# Side-chain swaps in a nanobody against a DUF3224 protein

The target is a DUF3224 domain-containing protein from Streptomycetaceae. Its site consists mostly of β-strands, with neighbouring loops, and presents aromatic, aliphatic and acidic side chains alongside exposed backbone.

Target sequence: MTQMRIQATFVVDVWDGTDDDQVDGGPVTGRVELTKTYTEGDVKGSATGHMVTTQGPGGAAYVAQERVTGIMGGRTGTFVLEHRATQVPGTDPVTWAGIVPGSGTGELAGVSGEGSLGHGTLDLQVEFATDGAA

Starting nanobody: EVKLVESGGGLVQPGGSLRLSCAASGQTLKKLLVGWYRQTPGKQRDLVAGITSNGRTNYGDSVKGRFTISRDNTKNTVYLQMNSLKPEDTAVYYCAAGPSIFRGGGIAAYWGQGTQVTVSS

The predicted pose of the binder on its target:
């Protein structure tokens, strides 16, 4: 097992949002289809993802999953990244990101990790499986 | 951190045009999603137009065909061209930049201070 801190940057290429029906006095909920390109650092490739959102005057939140295809830490394959954020107005957001267990393919089979997302940045502590062809 | 400054607001007659600018300093906008939002007194901010890092755009239904968002990464600036202005477009217009373009803003967005647009009948 090899541990590595993964730091990467990305851009969002597509952001395709749809709002759900609203309840009077309640927050707006919706969904977003998105794509990303991971451009610099320890991840190179692309991603397609889905997000569900809630927004209102008292705060906002999302949860998302995206499949990343490319190279992470020099290893070629795919994985699914789960991430979420919650923010109360006037505060810093609470964020989290993690690799969905069992989602790795190719040279990323058995990969795990967690960390956070920033403004176009990904920061994860990752464990790569040893040669675990089992 | 990104600091955003809006400009280009003002008073205009119905049917007129204005171009808003959102200039950024501190960090580049090129990797961020940018939205123009508007707010009237007593109402929540609402998304007018959004643009992704690679220039894909989206618009609110009430402004489609009349407003155009664009970006110029060499000037670190995003624009909102507003044509065929109506009294209903009267609002304070804000730009916001961050990892998302939600209808009410974005999580972790940087905001400008706003610019007033007034369309008098």
């Amino acid at each position: 097992m090899t541990q590595m801190r993964i730091q990467a940057t990305f851009v969002v290429d597509v952001w395709d949002g749809t709002d759900d029906d609203q309840v009077d006095g309640g927050p707006v909920t919706g969904r977003v289809e998105l794509t990303k390109t991971y451009t610099e650092g320890d991840v190179k490739g692309s991603a397609t993802g889905h997000m569900v959102t809630t927004q209102g005057p008292g705060g906002a939140a999302y949860v998302a999953q995206e499949r990343v295809t490319g190279i992470m830490g020099g290893r070629t394959g795919t994985f699914v990244l789960e991430h979420r954020a919650t923010q109360v107005p006037g505060t810093d957001p609470v964020t989290w990101a993690g690799i969905v267990p069992g989602s790795g393919t190719g040279e990323l089979a058995g990969v795990s990790g967690e960390g956070s997302l920033g403004h176009g940045t990904l920061d994860l502590q990752v464990e790569f499986a040893t040669d675990g062809a089992a | 951190e990104v600091k955003l400054v809006e400009s280009g607001g003002g008073l205009v007659q119905p049917g007129g045009s204005l171009r808003l600018s959102c200039a950024a300093s501190g960090q580049t906008l090129k990797k961020l999603l940018v939205g123009w939002y508007r707010q009237t007194p007593g109402k929540q901010r609402d998304l007018v137009a959004g643009i992704t890092s690679n220039g894909r755009t989206n618009y609110g239904d009430s402004v489609k065909g009349r407003f155009t968002i664009s970006r110029d990464n060499t000037k670190n600036t995003v624009y909102l061209q507003m044509n065929s202005l109506k009294p209903e477009d009267t609002a304070v217009y804000y730009c916001a930049a961050g990892p998302s373009i939600f209808r009410g803003g974005g999580i972790a967005a940087y905001w400008g201070q706003g610019t007033q647009v007034t369309v008098s009948s």

Numbering runs sequentially along each chain and follows no antibody scheme. All structures and effects described here come from computation rather than experiment.

At the start, the binder's CDR1 lies near target T9, V11 and H119, and CDR2 follows target V11 to V14. CDR3 reaches across target W15, Q55, Y62 and Q87. Each variant is compared with the template, the best design so far, which is initially the starting nanobody.

## 1. K31H/S53H

Placing histidines in CDR1 and CDR2 with K31H/S53H is expected to hurt badly. Binder K31 hydrogen-bonds to target T9 and forms a salt bridge with E40, while binder S53 pairs with the backbone of target V12. Histidine is bulkier than serine and, being mostly neutral, a poor substitute for lysine's charge. The variant cannot be placed reliably, and either swap could be responsible.

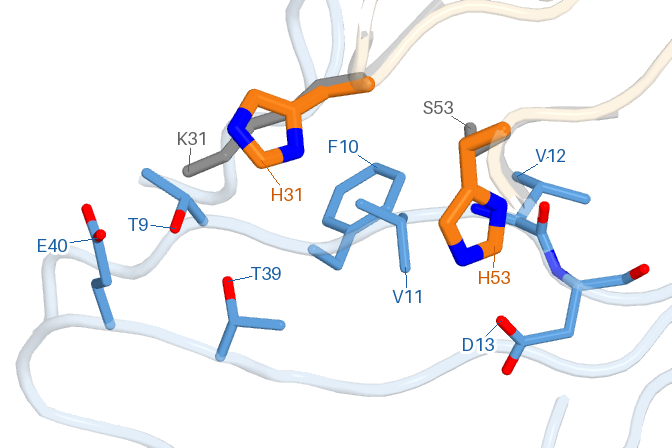
K31H/S53H laid onto the template's pose, with old side chains gray, new ones orange and target residues, including T9, V11, V12 and E40, blue. These views use one predicted model apiece and draw its polar contacts as dashes; the description keeps to bonds found in a majority of the models.

## 2. N54G

The CDR2 swap N54G comes out far behind in the prediction. Binder N54 hydrogen-bonds to both the side chain and the backbone of target D13. With glycine there, no dependable binding mode emerges, suggesting that the loop in this template relies on those bonds.

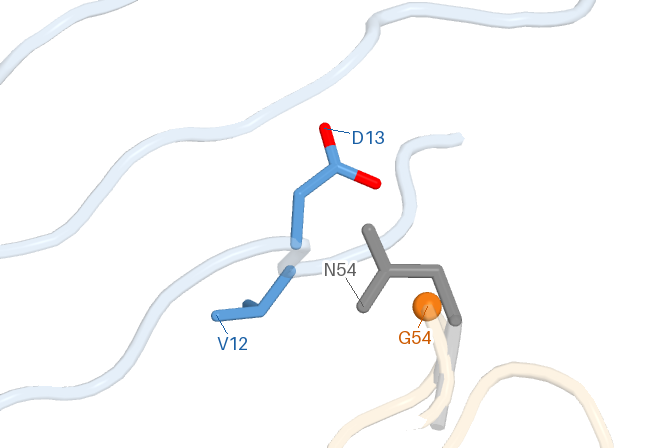
N54G overlaid on the template's pose beside target V12 and D13.

## 3. K31Q/S53G

K31Q/S53G is expected to help greatly, and it becomes the template. Binder Q31 trades lysine's contacts for a hydrogen bond to the backbone of target G120, and binder Q27 gains one to the backbone of target H119. Binder G53 gives up contact with target V11 but stays paired with V12. Both loops may settle more comfortably, though neither swap can be credited alone.

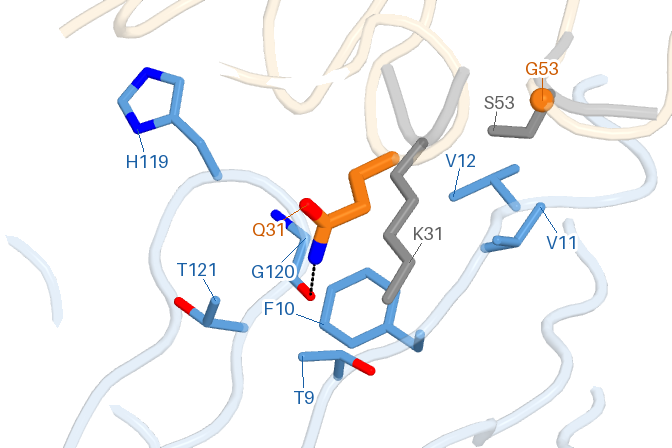
K31Q/S53G with target residues including V11, V12, H119 and G120.

## 4. F102N

In CDR3, F102N falls far behind in the prediction. The binder's phenylalanine nestles among target W15, M51, T53, Q55 and Y62. A small polar amide probably cannot fill this largely hydrophobic patch, and the variant has no convincing placement.

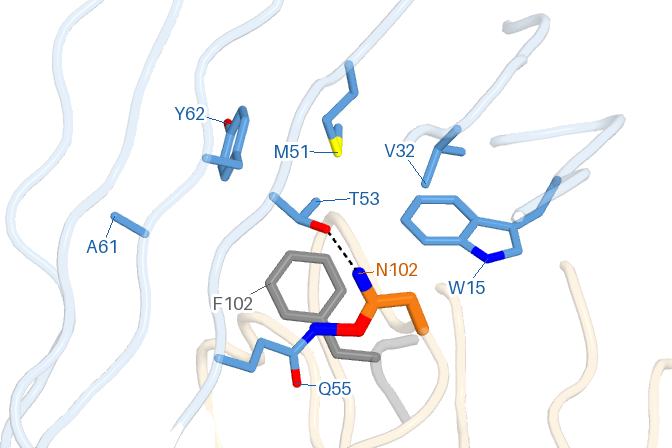
F102N among target W15, M51, T53, Q55 and Y62.

## 5. Q31Y

Q31Y is expected to hurt severely. The template's Q31 links CDR1 to the backbone of target G120, whereas the tyrosine variant's position on the target is uncertain. A rigid ring may fit poorly where a slender, flexible side chain is accommodated.

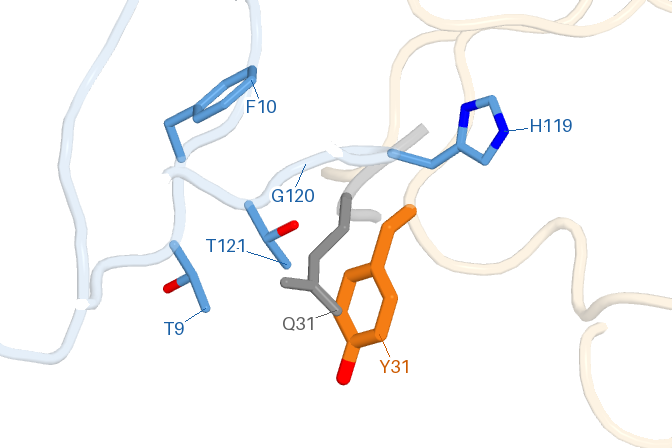
Q31Y near target T9, H119 and G120.

## 6. N54F/I107W

The aromatic pair N54F/I107W comes out well behind in the prediction, by a large margin. In the template, N54 rests against target D13, and I107 in CDR3 sits against target A60, A61, A85 and Q87. Either ring might crowd its surroundings, but there is no trustworthy model of the complex to show this.

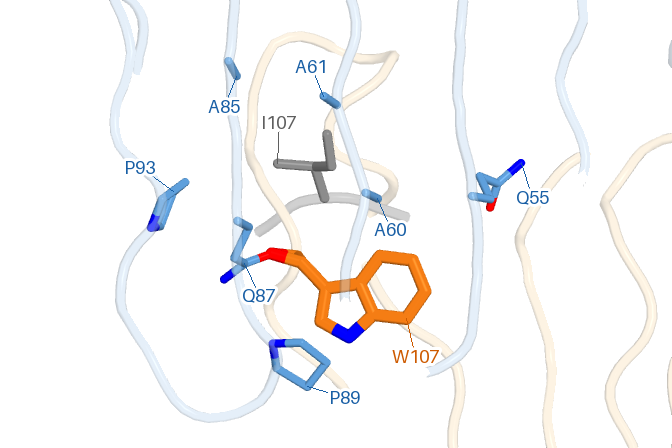
The I107W swap near target A60, A61, A85 and Q87.

## 7. I107Y

I107Y is expected to hurt a great deal. The binder's isoleucine suits the small nonpolar surface of target A60, A61 and A85. Tyrosine is longer, flat and polar at its tip, so a mismatch in shape or polarity may explain why the variant finds no clear seat.

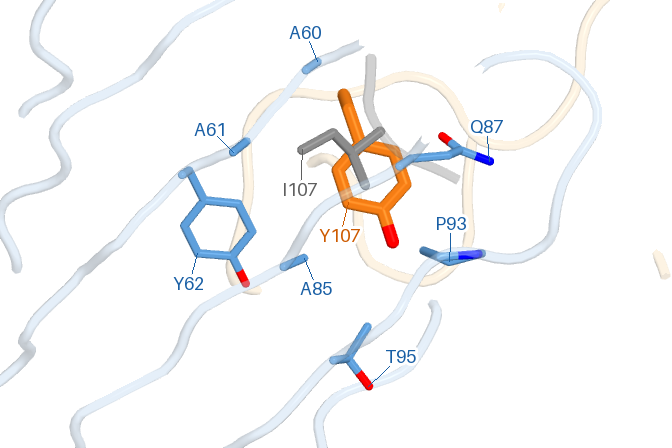
I107Y laid onto the template's pose by target A60, A61, Y62 and A85.

## 8. Q27R

With Q27R in CDR1, the design drops far behind in the prediction. Binder Q27 hydrogen-bonds to the backbone of target H119. Arginine also donates hydrogen bonds, but its extra length and charge may not suit this spot. The modelled complex is too uncertain to confirm that.

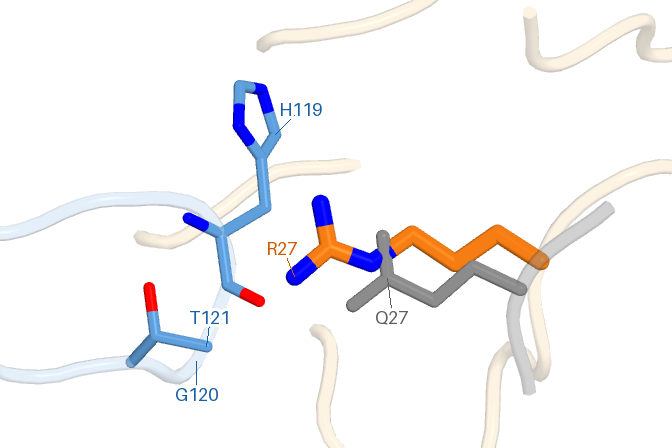
Q27R overlaid on the template's pose next to target H119, G120 and T121.

## 9. T52Y

The CDR2 swap T52Y is expected to hurt heavily. Binder T52 bonds to the backbone of target D13 and lies against D13 and V14. Tyrosine carries its hydroxyl much farther out and probably obstructs this close approach, and no reliable arrangement is found.

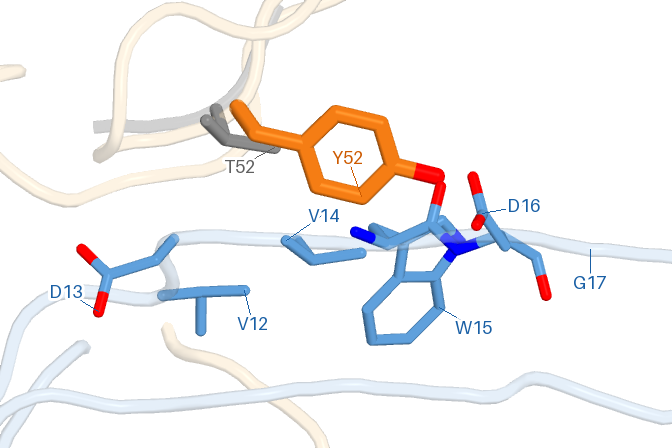
T52Y laid onto the template's pose along target V12 to G17.

## 10. N54G

N54G, now made on the K31Q/S53G background, comes out ahead in the prediction and joins the template. Here binder N54 touches target D13 without hydrogen-bonding to it. Its replacement, G54, pairs backbone to backbone with target V12, and binder T52 gains a hydrogen bond and packing with V12 too.

The same swap is far behind in variant 2. Plausibly the asparagine now has less to lose, and adjacent glycines let the loop turn closer to the strand. A swap's effect depends on the sequence around it.

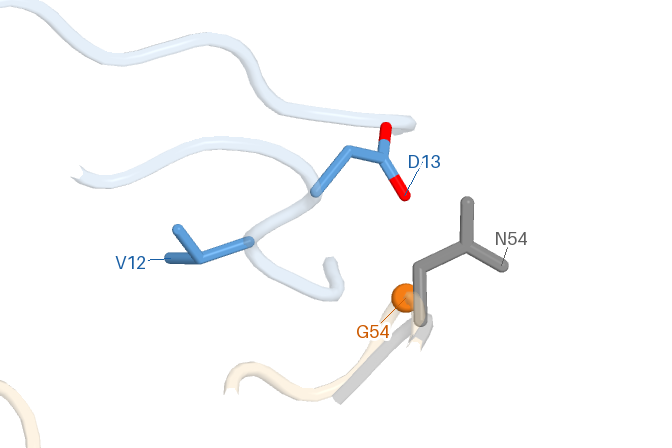
N54G beside target V12 and D13.

## 11. Q31F

Q31F is expected to hurt sharply. Phenylalanine's side chain cannot reproduce the hydrogen bond from binder Q31 to target G120, and the binding mode becomes unclear. Together with Q31Y, this suggests that aromatic rings suit this CDR1 position poorly, with or without a hydroxyl.

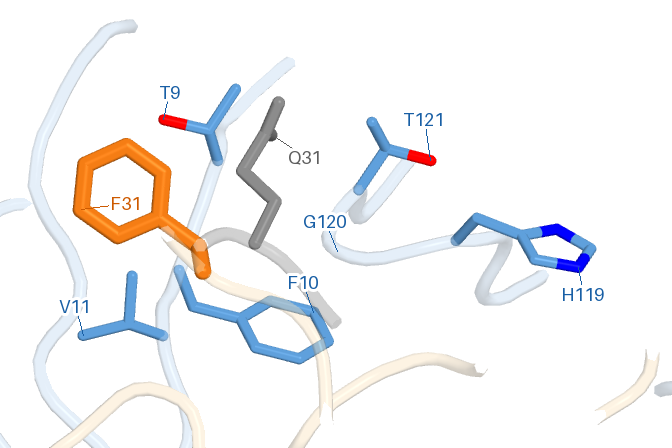
Q31F overlaid on the template's pose near target T9, H119 and G120.

## 12. G104R

The prediction puts the CDR3 swap G104R ahead, so it is carried forward. Binder R104 keeps glycine's backbone hydrogen bond to target Q55 and also lies against that residue. Elsewhere, binder I101 and F102 pick up contact with target W15 and Y62 respectively, while binder A108 loses touch with target P93. Arginine forms no salt bridge here, so the benefit may come from packing by its long side chain.

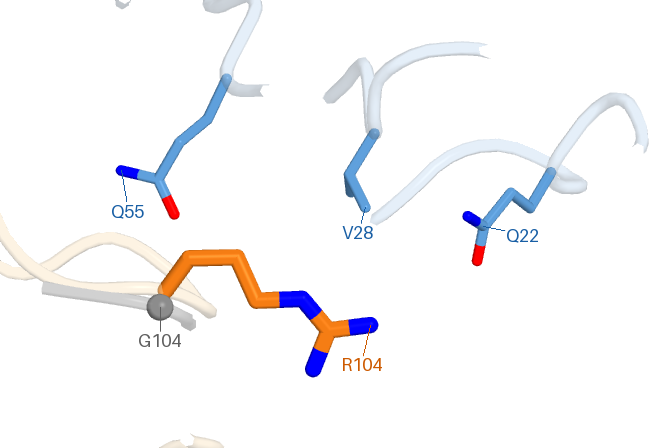
G104R with target Q22, V28 and Q55.

## 13. T52N/I107N

T52N/I107N is expected to hurt greatly. Binder T52 now fits against target V12, D13 and W15, and binder I107 covers the target's alanine patch. Asparagine changes the shape at the first position and removes hydrophobic surface at the second. Either could account for the lack of a credible complex.

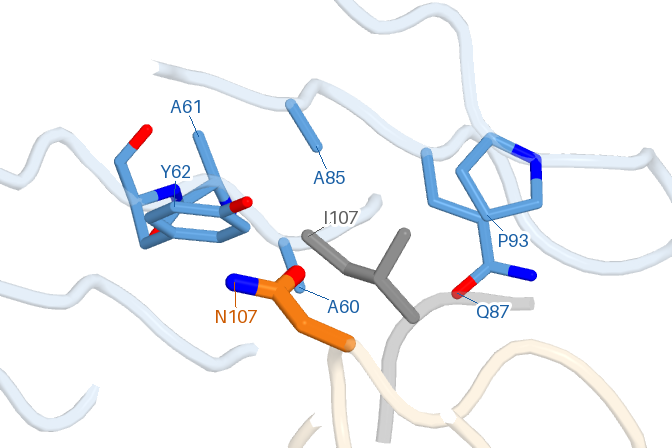
The I107N swap facing target A60, A61, A85 and Q87.

## 14. G53S/N58L

Within CDR2, G53S/N58L comes out behind in the prediction. Binder S53 regains contact with target V11 and hydrogen-bonds to the V12 backbone, but glycine's backbone-to-backbone pairing is gone. Binder Q27 also loses its bond to target H119. Binder position 58 only grazes target W15 with either side chain, which makes serine the likelier cause, although the swaps are not separated.

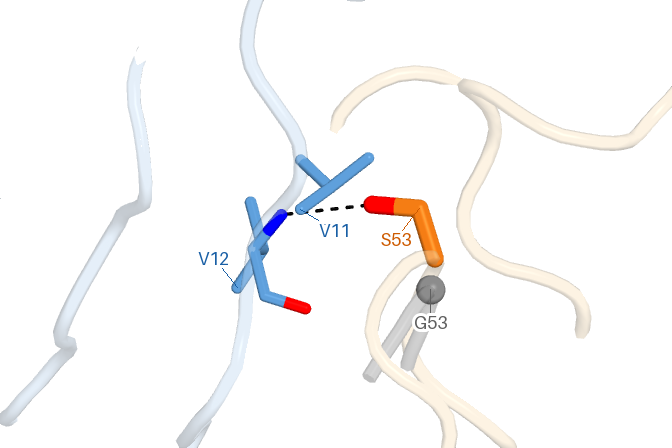
The G53S swap beside target V11 and V12.

## 15. T52N

On its own, T52N lands far behind in the prediction. Binder N52 still contacts target V12 and W15 but lets go of D13, and binder G53 and G54 lose their backbone pairing with target V12. New contacts, including a salt bridge from binder R104 to target D19, do not compensate. Compact threonine seems to hold CDR2 in register with the strand.

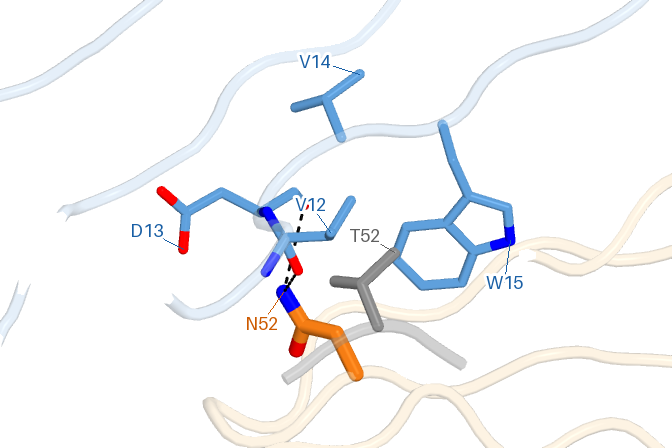
T52N alongside target V12, D13, V14 and W15.

## 16. R104S

R104S is expected to hurt. Binder S104 retains the backbone hydrogen bond to target Q55 but loses arginine's packing against it. Serine and glycine both trail arginine, which supports the idea that side-chain reach matters here.

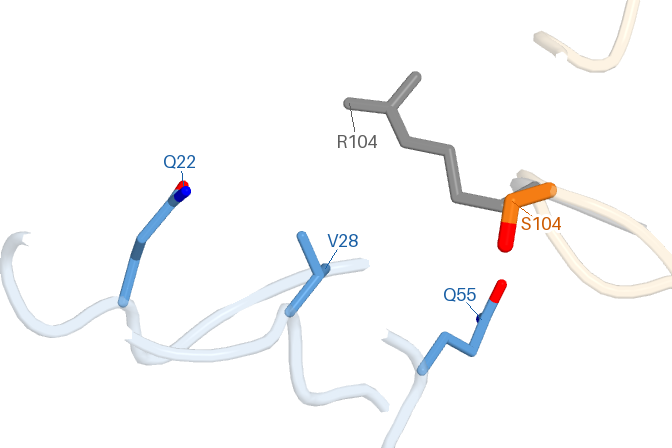
R104S with target Q22, V28 and Q55.

## What this target wants from a binder

The best design carries K31Q/S53G/N54G/G104R and comes out far ahead of the start in the prediction.

Final nanobody: EVKLVESGGGLVQPGGSLRLSCAASGQTLKQLLVGWYRQTPGKQRDLVAGITGGGRTNYGDSVKGRFTISRDNTKNTVYLQMNSLKPEDTAVYYCAAGPSIFRRGGIAAYWGQGTQVTVSS

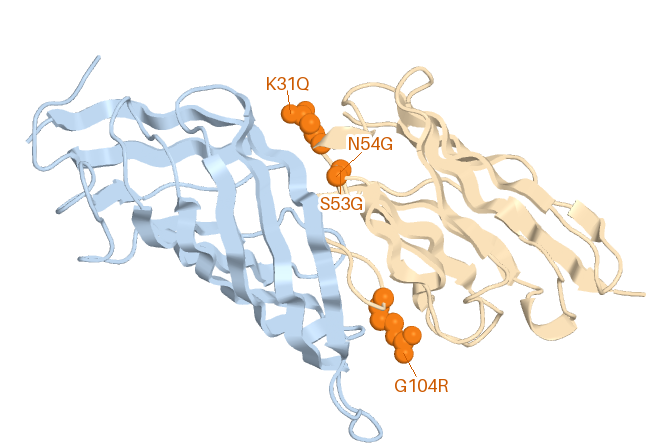
The whole final complex, with the target pale blue, the binder pale orange and side chains that differ from the start as orange spheres.

In CDR2, the predictions favor small residues that can reach the backbone of target V12 and D13: threonine at binder position 52, followed by glycines at 53 and 54. G54 is favored only with K31Q/S53G already present.

In CDR3, they favor aromatic F102 for the patch around target W15 and Y62, aliphatic I107 for target A60, A61 and A85, and the long side chain of R104 beside target Q55. In CDR1, they favor glutamines at binder positions 27 and 31, near target H119 and G120. Q31 shows no direct contact in the final model, so contacts explain that preference only partly.

The predictions argue against aromatic rings at binder positions 31, 52 and 107, asparagine at 52 or 102, arginine at 27 and a very short side chain at 104. Overall, they favor a binder that hugs the target's exposed backbone and matches each nonpolar patch with a side chain of suitable size.